Biochemist: This site sets a mixed problem. The target offers a greasy patch on its strands and, beside it, a loop crowded with acidic side chains and exposed backbone. A binder has to cover the first with hydrophobic groups and satisfy the second with polar or positive ones. The target is a periplasmic protein from Gammaproteobacteria, possibly a single domain of it, and the binder is a nanobody. Both are numbered sequentially along the chains shown.

Target sequence: MNQSILFPELEQWQAPSSTITFPAMVNGFQVTCAIRQADLQVLAARVGAEEGHQAPLTLFQALRWQLEEYAEREIIDDAYDDQGWVWISACER

Starting nanobody: QVQLQESGGGLVQPGGSLRLSCAASGTTSGLLLMGWYRQAPGKERELVASISQSGKTKYAESVEGRFTISRDNVKNTLYLQMNSLKPEDTAMYYCRDIIGGSWGQGTQVTVSS

The two are predicted to dock like this:
């Protein structure tokens, strides 16, 4: 039963890969979610949230609800990569 | 903590078939992504196939079309059907709870003429 998905506010910037990682707790098990800076910038532009040249974590925090909703849908669809990570992409739809 | 126990390995001729099983016990609520790995002598452990809780599968290119991963969510058992076996499939095969990180002890598969 895929009932409980919670997102602790523990997002982290990963400079080597230009990626933000953030955890999801899926029925108590931790799943890593990730978004690349380039995808974050595209999503921010779509909702008019790219005021100024924001730090990646600032953009993430402004879009938190939309990003968590996207990650939740990917988790419900079992869209894991080979290491069990869930990715948010701006090119999907 | 989940505990994983493989079985079904053995000696088989090229072209033969084997079915591996992996029984999961302990804290099995979740098992969101399960996989079979293998390690041949002198090589690194590699992912052979994975299957999600809903049944989405992925395969290594070297085994696609020959191996089929499946799972029984009621019995918490993972399977690997291996057909058209080749000598290069010889390896120790491991079951893994990929997201949880747990490994089984492995079962040996030997394909030799």
């Amino acid at each position: 039963m895929n009932q409980s998905i919670l997102f602790p506010e523990l997002e982290q910037w990963q400079a080597p890969s230009s990626t933000i990682t953030f955890p999801a707790m899926v029925n108590g098990f931790q799943v890593t979610c990730a978004i690349r800076q380039a995808d974050l910038q595209v999503l921010a532009a779509r909702v008019g949230a790219e005021e100024g040249h924001q730090a990646p974590l600032t953009l993430f925090q402004a879009l938190r609800w939309q990003l968590e909703e996207y990650a939740e849908r990917e988790i419900i669809d079992d869209a894991y990569d080979d290491q069990g990570w869930v990715w948010i992409s701006a090119c999907e739809r | 903590q989940v505990q994983l126990q493989e079985s079904g390995g053995g000696l088989v001729q090229p072209g033969g078939s084997l079915r591996l099983s992996c029984a999961a016990s302990g804290t099995t609520s979740g098992l969101l992504l399960m996989g079979w790995y293998r390690q041949a002598p002198g090589k690194e452990r590699e992912l052979v196939a994975s299957i999600s809780q809903s049944g989405k599968t992925k395969y290594a290119e070297s085994v696609e079309g020959r191996f089929t991963i499946s799972r029984d969510n009621v019995k918490n058992t993972l399977y690997l059907q291996m057909n058209s076996l080749k000598p290069e499939d010889t390896a120790m095969y491991y079951c893994r709870d990929i997201i949880g990180g747990s490994w089984g002890q492995g079962t040996q598969v030997t394909v030799s003429s």

Structural biologist: Every structure and every outcome we discuss is computed, not measured. In the starting model, the binder's L32 and L33 (CDR1) pack on the target's V26 and Y80. In CDR2, S52 and S54 hydrogen-bond to the target's D78, while the side chains of K56 and K58 reach the backbone of D77 and Y80. In CDR3, I98 packs on Q83 and I99 on V31 and Y80. Framework L47 packs on D82.

Biochemist: Take that as the incumbent. What does S to A at position 54, in CDR2, do?

Structural biologist: The variant is expected to be a weaker binder, so the incumbent stays. S54 hydrogen-bonds to the target's D78 through both its backbone and its side chain. Alanine has no polar side chain to offer, which probably costs the second of those bonds, though the variant's own pose is too uncertain to read.

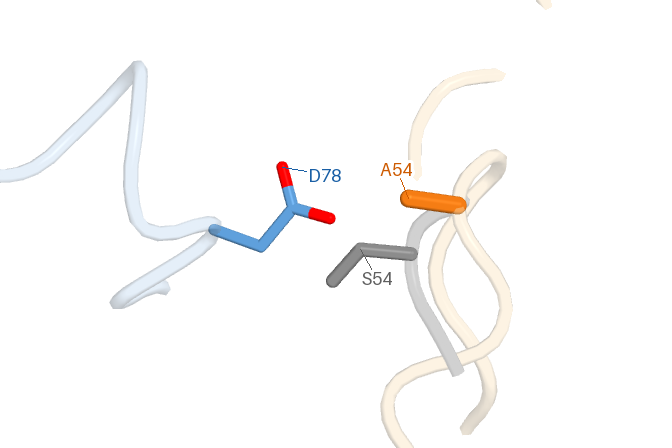
Close-up of S54A, with the old side chain gray, the new one orange and the target's D78 blue. These views use one predicted model apiece and draw its polar contacts as dashes; the text goes by what most predictions agree on, which may be fewer bonds.

Biochemist: And K to Y at position 56, also in CDR2?

Structural biologist: This one is expected to be a much weaker binder, and the incumbent holds. K56 bonds to the backbone of the target's D77 and packs on D78. Tyrosine gives up the positive charge beside those acids, a likely reason for the drop. The model doesn't place Y56 reliably.

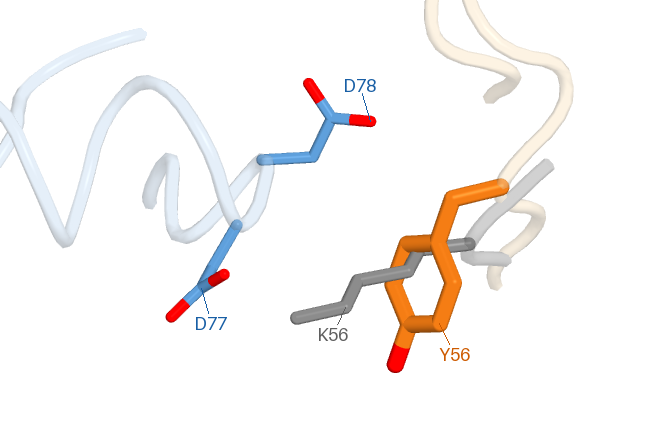
Close-up of K56Y beside the target's D77 and D78.

Biochemist: Next, two mutations together: S to K at position 52 and S to H at position 54.

Structural biologist: Together they are expected to make a much weaker binder; neither is kept. Both serines hydrogen-bond to the target's D78. Lysine might seem suited to an acid, but both replacements are far bulkier than serine, and crowding may outweigh charge. The new contacts can't be trusted, and the pair doesn't show which mutation does the harm.

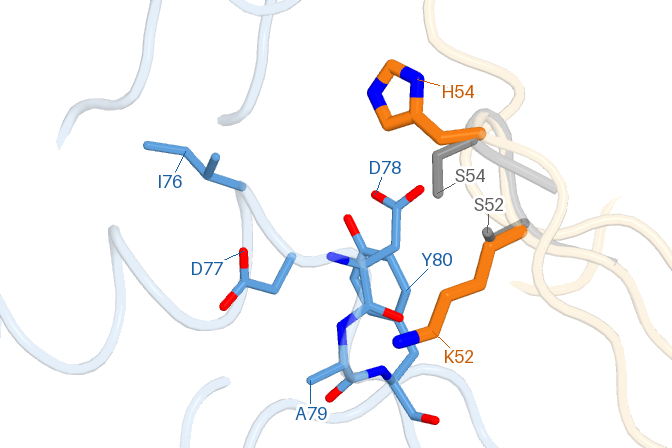
Close-up of S52K and S54H, laid onto the earlier design's pose, with the target's I76 to Y80.

Biochemist: In CDR1, what about L to W at position 32?

Structural biologist: A much weaker binder, by prediction, so L32 remains. It packs on the target's V26. Tryptophan is also hydrophobic, so lost greasiness is an unlikely cause; its larger size may not suit the space. No dependable pose exists to confirm that.

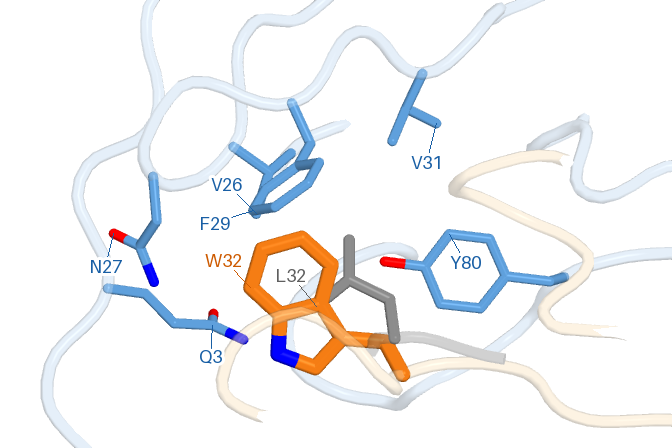
Close-up of L32W near target residues including V26, F29, V31 and Y80.

Biochemist: Another pair: L to K at position 33 and S to W at position 52.

Structural biologist: The double variant is expected to be a much weaker binder, and the incumbent is unchanged. L33 packs on the target's Y80, and S52 bonds to and packs on D78. A charged lysine is a poor replacement for a greasy contact, and tryptophan is much larger than serine. Either could be responsible, and the modelled interface is too unsure to separate them.

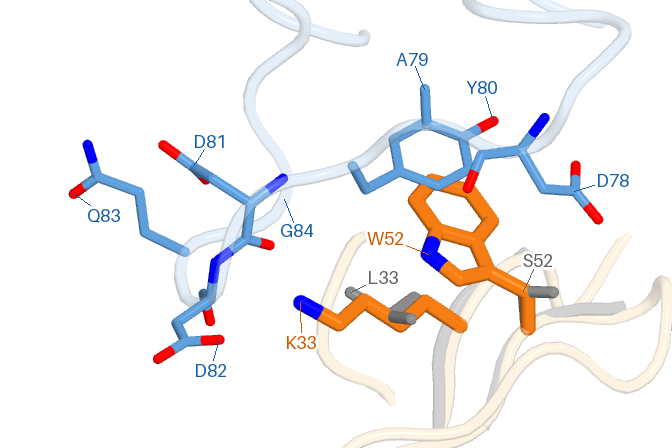
Close-up of L33K and S52W, laid onto the earlier design's pose, with the target's D78 to G84.

Biochemist: Then S to N at position 52, by itself?

Structural biologist: It, too, is expected to be a much weaker binder, and S52 stays. Asparagine can still hydrogen-bond, so polarity alone doesn't account for the result. Its extra bulk next to the target's D78 is a plausible cause, but the prediction settles on no clear arrangement for N52.

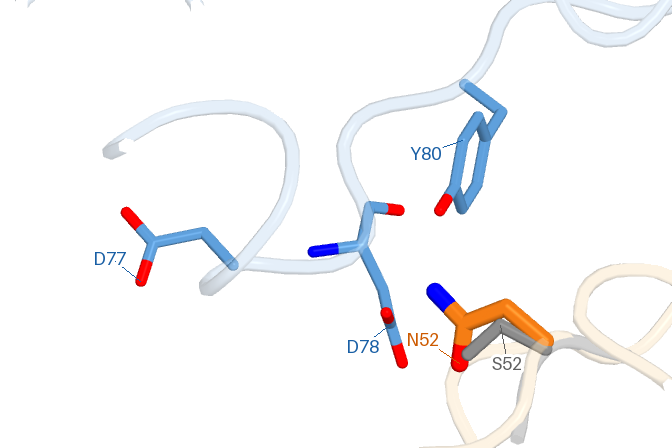
Close-up of S52N, laid onto the earlier design's pose, with the target's D77, D78 and Y80.

Biochemist: K to H at position 58, at the far end of CDR2?

Structural biologist: The prediction is a much weaker binder; the incumbent keeps K58. That lysine's side chain hydrogen-bonds to the backbone of the target's Y80, with acidic D81 and D82 close by. Histidine is shorter and mostly uncharged at neutral pH, so it probably serves this acidic stretch less well. Its contacts remain unresolved.

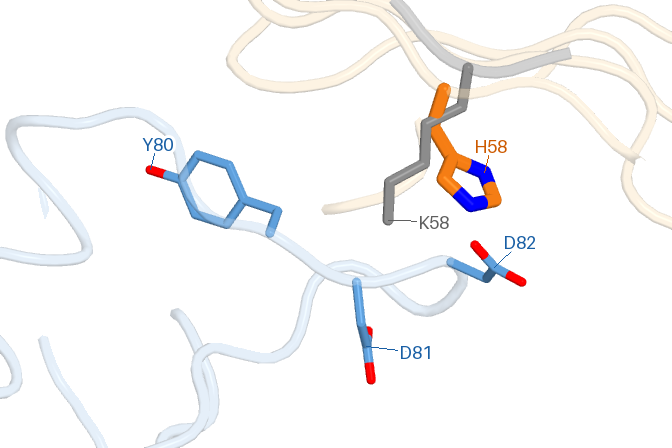
Close-up of K58H with the target's Y80, D81 and D82.

Biochemist: Now L to V at position 32 along with S to P at position 54.

Structural biologist: This pair is expected to be a much weaker binder, and neither mutation is carried forward. Valine is smaller than the leucine that packs on the target's V26. Proline lacks the polar side chain with which S54 bonds to D78, and its backbone has no NH. The proline looks the more disruptive on chemistry, but nothing here isolates it.

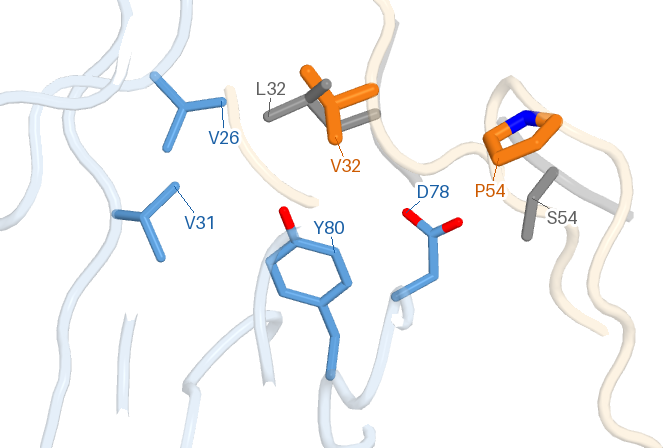
Close-up of L32V and S54P near the target's V26, V31, D78 and Y80.

Biochemist: And L to G at position 32, alone?

Structural biologist: Expected to be a much weaker binder, so L32 is retained. Glycine has no side chain to pack on the target's V26, and losing that hydrophobic cover is the likely problem. The variant's pose is too vague to show what replaces it.

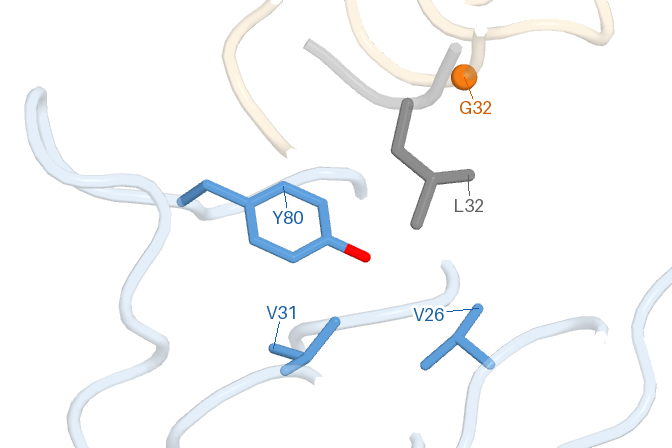
Close-up of L32G with the target's V26, V31 and Y80.

Biochemist: Two at once again: S to I at position 29 and S to N at position 54.

Structural biologist: The combination is expected to be a much weaker binder, leaving the incumbent as it is. S29 only grazes the target's F29, whereas S54 bonds to D78 through backbone and side chain. Asparagine could keep the polar character at 54, so the contacts don't explain the size of the loss, and blame can't yet be assigned.

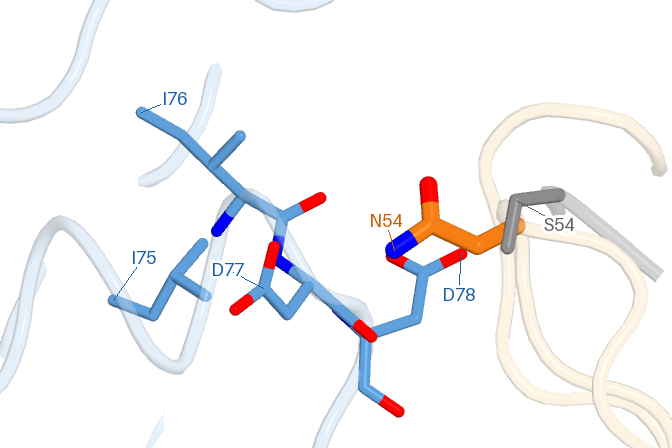
Close-up of S54N from this pair, laid onto the earlier design's pose, with the target's I75 to D78.

Biochemist: What of K to L at position 56 with I to V at position 99, in CDR3?

Structural biologist: Together they are expected to give a weaker binder, and both are dropped. K56 bonds to the backbone of the target's D77; leucine can't make a side-chain hydrogen bond and carries no charge. I99 packs on V31 and Y80, and valine would be a slightly smaller version of it. The leucine seems the likelier culprit, but that is only an inference.

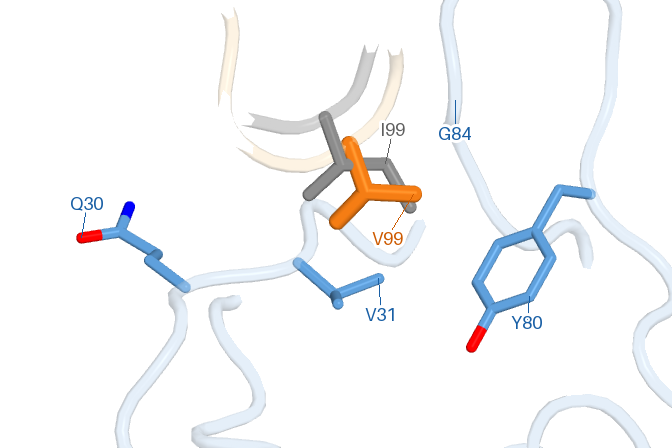
Close-up of I99V from this pair, with the target's Q30, V31, Y80 and G84.

Biochemist: S to E at position 52?

Structural biologist: The variant is expected to be a much weaker binder; S52 stays put. Glutamate places a negative charge near the target's own negative D78, so repulsion is probable, on top of a larger side chain. The model offers no trustworthy position for E52.

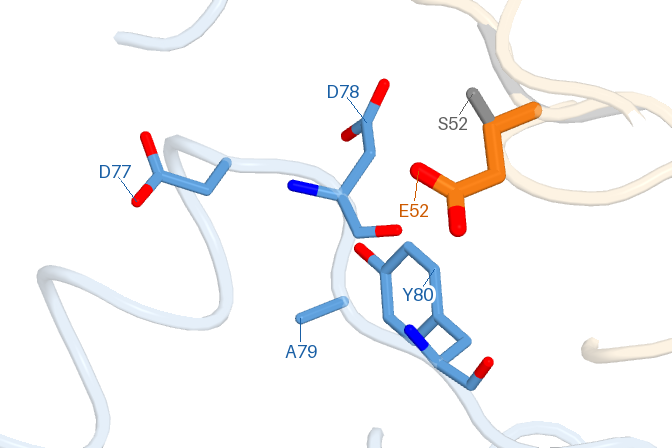
Close-up of S52E, laid onto the earlier design's pose, with the target's D77 to Y80.

Biochemist: And Q to N at position 53, a neighbor in the same loop?

Structural biologist: Again the prediction is a much weaker binder, and Q53 is kept. Asparagine has the same amide on a shorter side chain. Yet Q53 makes only slight contact with the target's D78, so the contacts don't explain so large a drop.

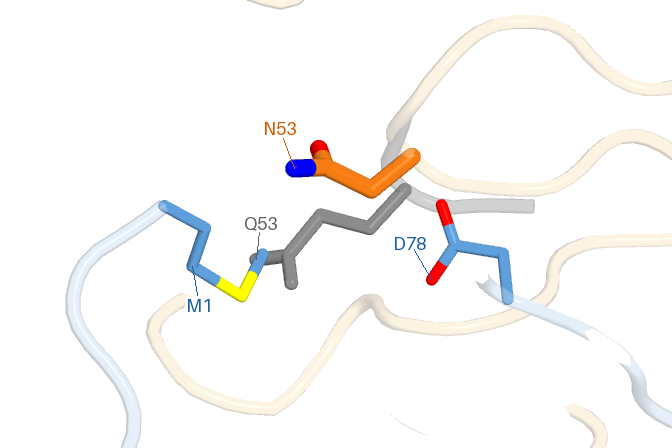
Close-up of Q53N with the target's M1 and D78.

Biochemist: Now S to N at position 54, on its own.

Structural biologist: This variant is expected to be a stronger binder, and N54 becomes part of the incumbent. Both hydrogen bonds to the target's D78 survive, and N54 now packs on that residue as well. The longer polar side chain probably adds contact without losing the bonds. It also means N54 alone can't explain the earlier pair's loss: S29I, by itself or in combination, comes under suspicion.

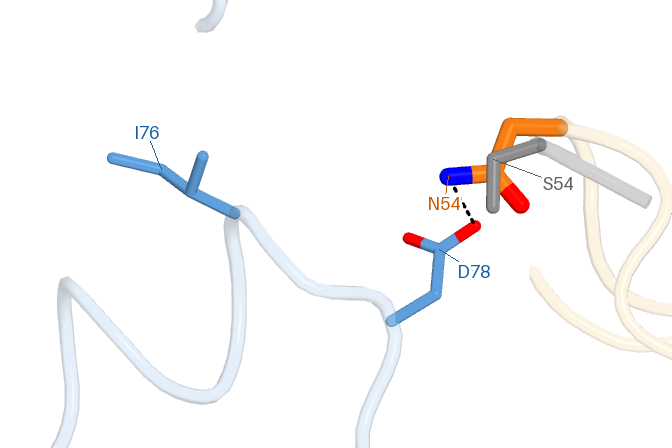
Close-up of S54N with the target's I76 and D78.

Biochemist: On that new incumbent, S to R at position 52 with Q to L at position 53?

Structural biologist: The pair is expected to be a much weaker binder, so neither enters. S52 bonds to the target's D78, and Q53 lightly touches Q3 and D78. Arginine has the charge to attract an acid, but it is much bulkier than serine, which may be what counts. Leucine's share is unknown, and the pose is not one to rely on.

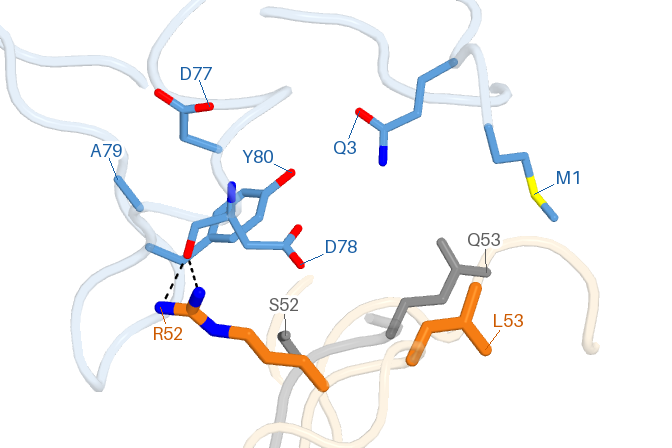
Close-up of S52R and Q53L near target residues including Q3, D77 and D78.

Biochemist: T to I at position 28, in CDR1, together with K to R at position 58?

Structural biologist: The double variant is expected to be a stronger binder, and both mutations are carried forward. R58 trades the lysine's hydrogen bond to the backbone of the target's Y80 for a salt bridge with D82. Elsewhere, the binder's L31 and L32 now pack on F29. Position 28 has no steady contact before or after. The salt bridge is a likely contributor, though I28's part isn't isolated.

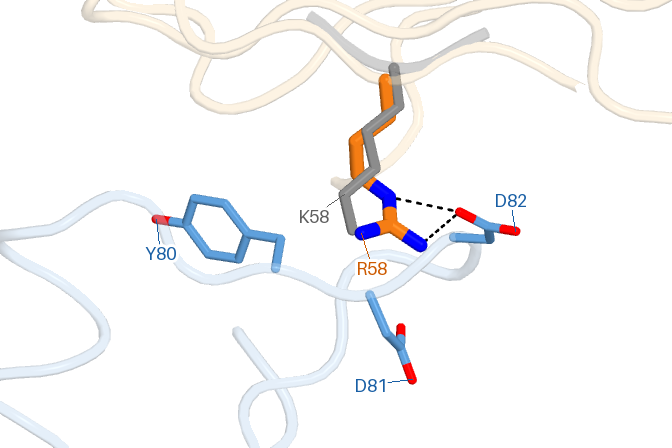
Close-up of K58R with the target's Y80, D81 and D82.

Biochemist: With those in place, L to F at position 32 and I to L at position 99?

Structural biologist: Expected to be a much weaker binder, so both originals stay. L32 packs on the target's V26 and F29, and I99 on V31 and Y80. Both replacements remain hydrophobic, which suggests that shape matters here as well as greasiness. The two can't be told apart, and the predicted contacts are unclear.

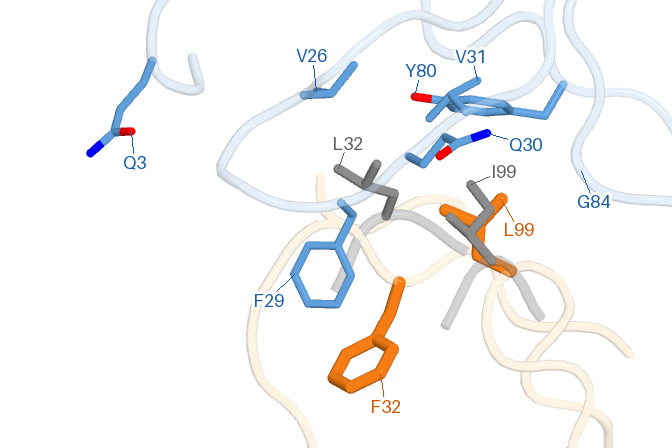
Close-up of L32F and I99L near target residues including V26, F29, V31 and Y80.

Biochemist: L to Y at position 33?

Structural biologist: The prediction is a much weaker binder, and L33 remains. Here the pose is readable: Y33 still packs on the target's Y80 and adds G84, R58 gains a hydrogen bond to the backbone of Y80, and I99 reaches G84. The one listed loss is L31's packing on F29. That hardly accounts for a large drop, so the contacts leave it unexplained.

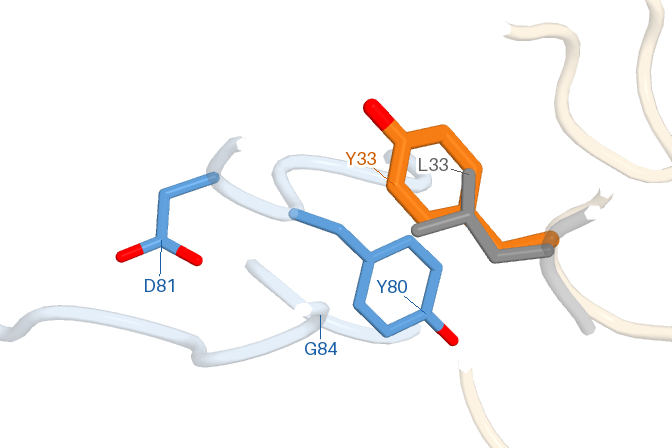
Close-up of L33Y with the target's Y80, D81 and G84.

Biochemist: And G to I at position 30, in CDR1?

Structural biologist: It is expected to be a stronger binder, and I30 joins the incumbent. The residue itself hardly meets the target's F29, before or after. The gains lie nearby: S29 now packs on F29, and I99 on G84. Perhaps the bulkier side chain helps settle the loop, but that is a guess from indirect changes.

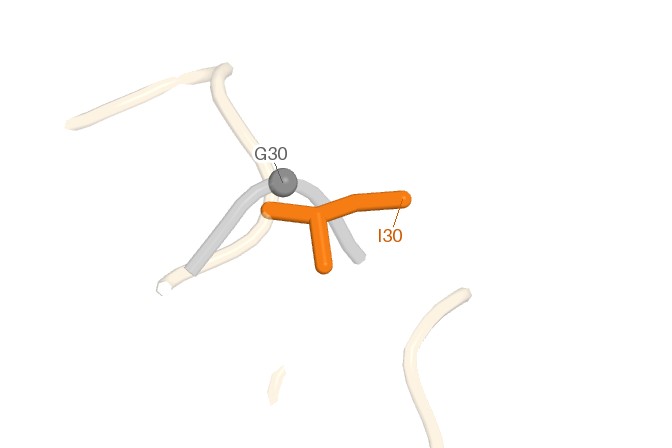
Close-up of G30I, where no target residue is close enough to be drawn.

Biochemist: Which design stands at the end?

Structural biologist: That last variant is the overall best, carrying T28I, G30I, S54N and K58R. It is expected to be a much stronger binder than the starting nanobody, with a modelled interface of moderate confidence.

Final nanobody: QVQLQESGGGLVQPGGSLRLSCAASGTISILLLMGWYRQAPGKERELVASISQNGKTRYAESVEGRFTISRDNVKNTLYLQMNSLKPEDTAMYYCRDIIGGSWGQGTQVTVSS

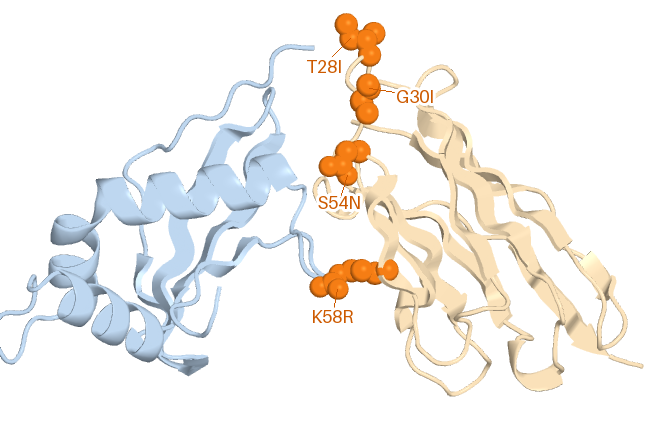
The whole final complex, with the target pale blue, the binder pale orange and the side chains that differ from the start shown as orange spheres.

Biochemist: So what does this target want from a binder?

Structural biologist: The predictions favor two kinds of surface. For the greasy patch around the target's V26, F29, V31 and Y80, they favor leucine at 32 and 33 and isoleucine at 99. At 32, tryptophan and glycine each fail alone; at 33, tyrosine does. The case against valine or leucine at 99 is weaker, because both arrive with partners.

Biochemist: And the acidic loop?

Structural biologist: There, position 52 favors a small serine against D78. Asparagine and glutamate each lose alone, and lysine, tryptophan and arginine lose in pairs, so avoid bulk there, even when it is positively charged. Position 54 wants a polar side chain that keeps its bonds to D78: asparagine is favored over serine, and serine over alanine. Lysine suits 56, next to D77. Position 58 wants a lasting positive charge near D82; arginine looks best, though it came with I28, and histidine does poorly.

Biochemist: What about residues with little contact?

Structural biologist: Don't treat them as free. Q53 is best left alone, for reasons the contacts don't show, and isoleucine at 29 is suspect. Isoleucine at 30 is favored, apparently through its neighbors. Whether any of these designs really binds remains unknown.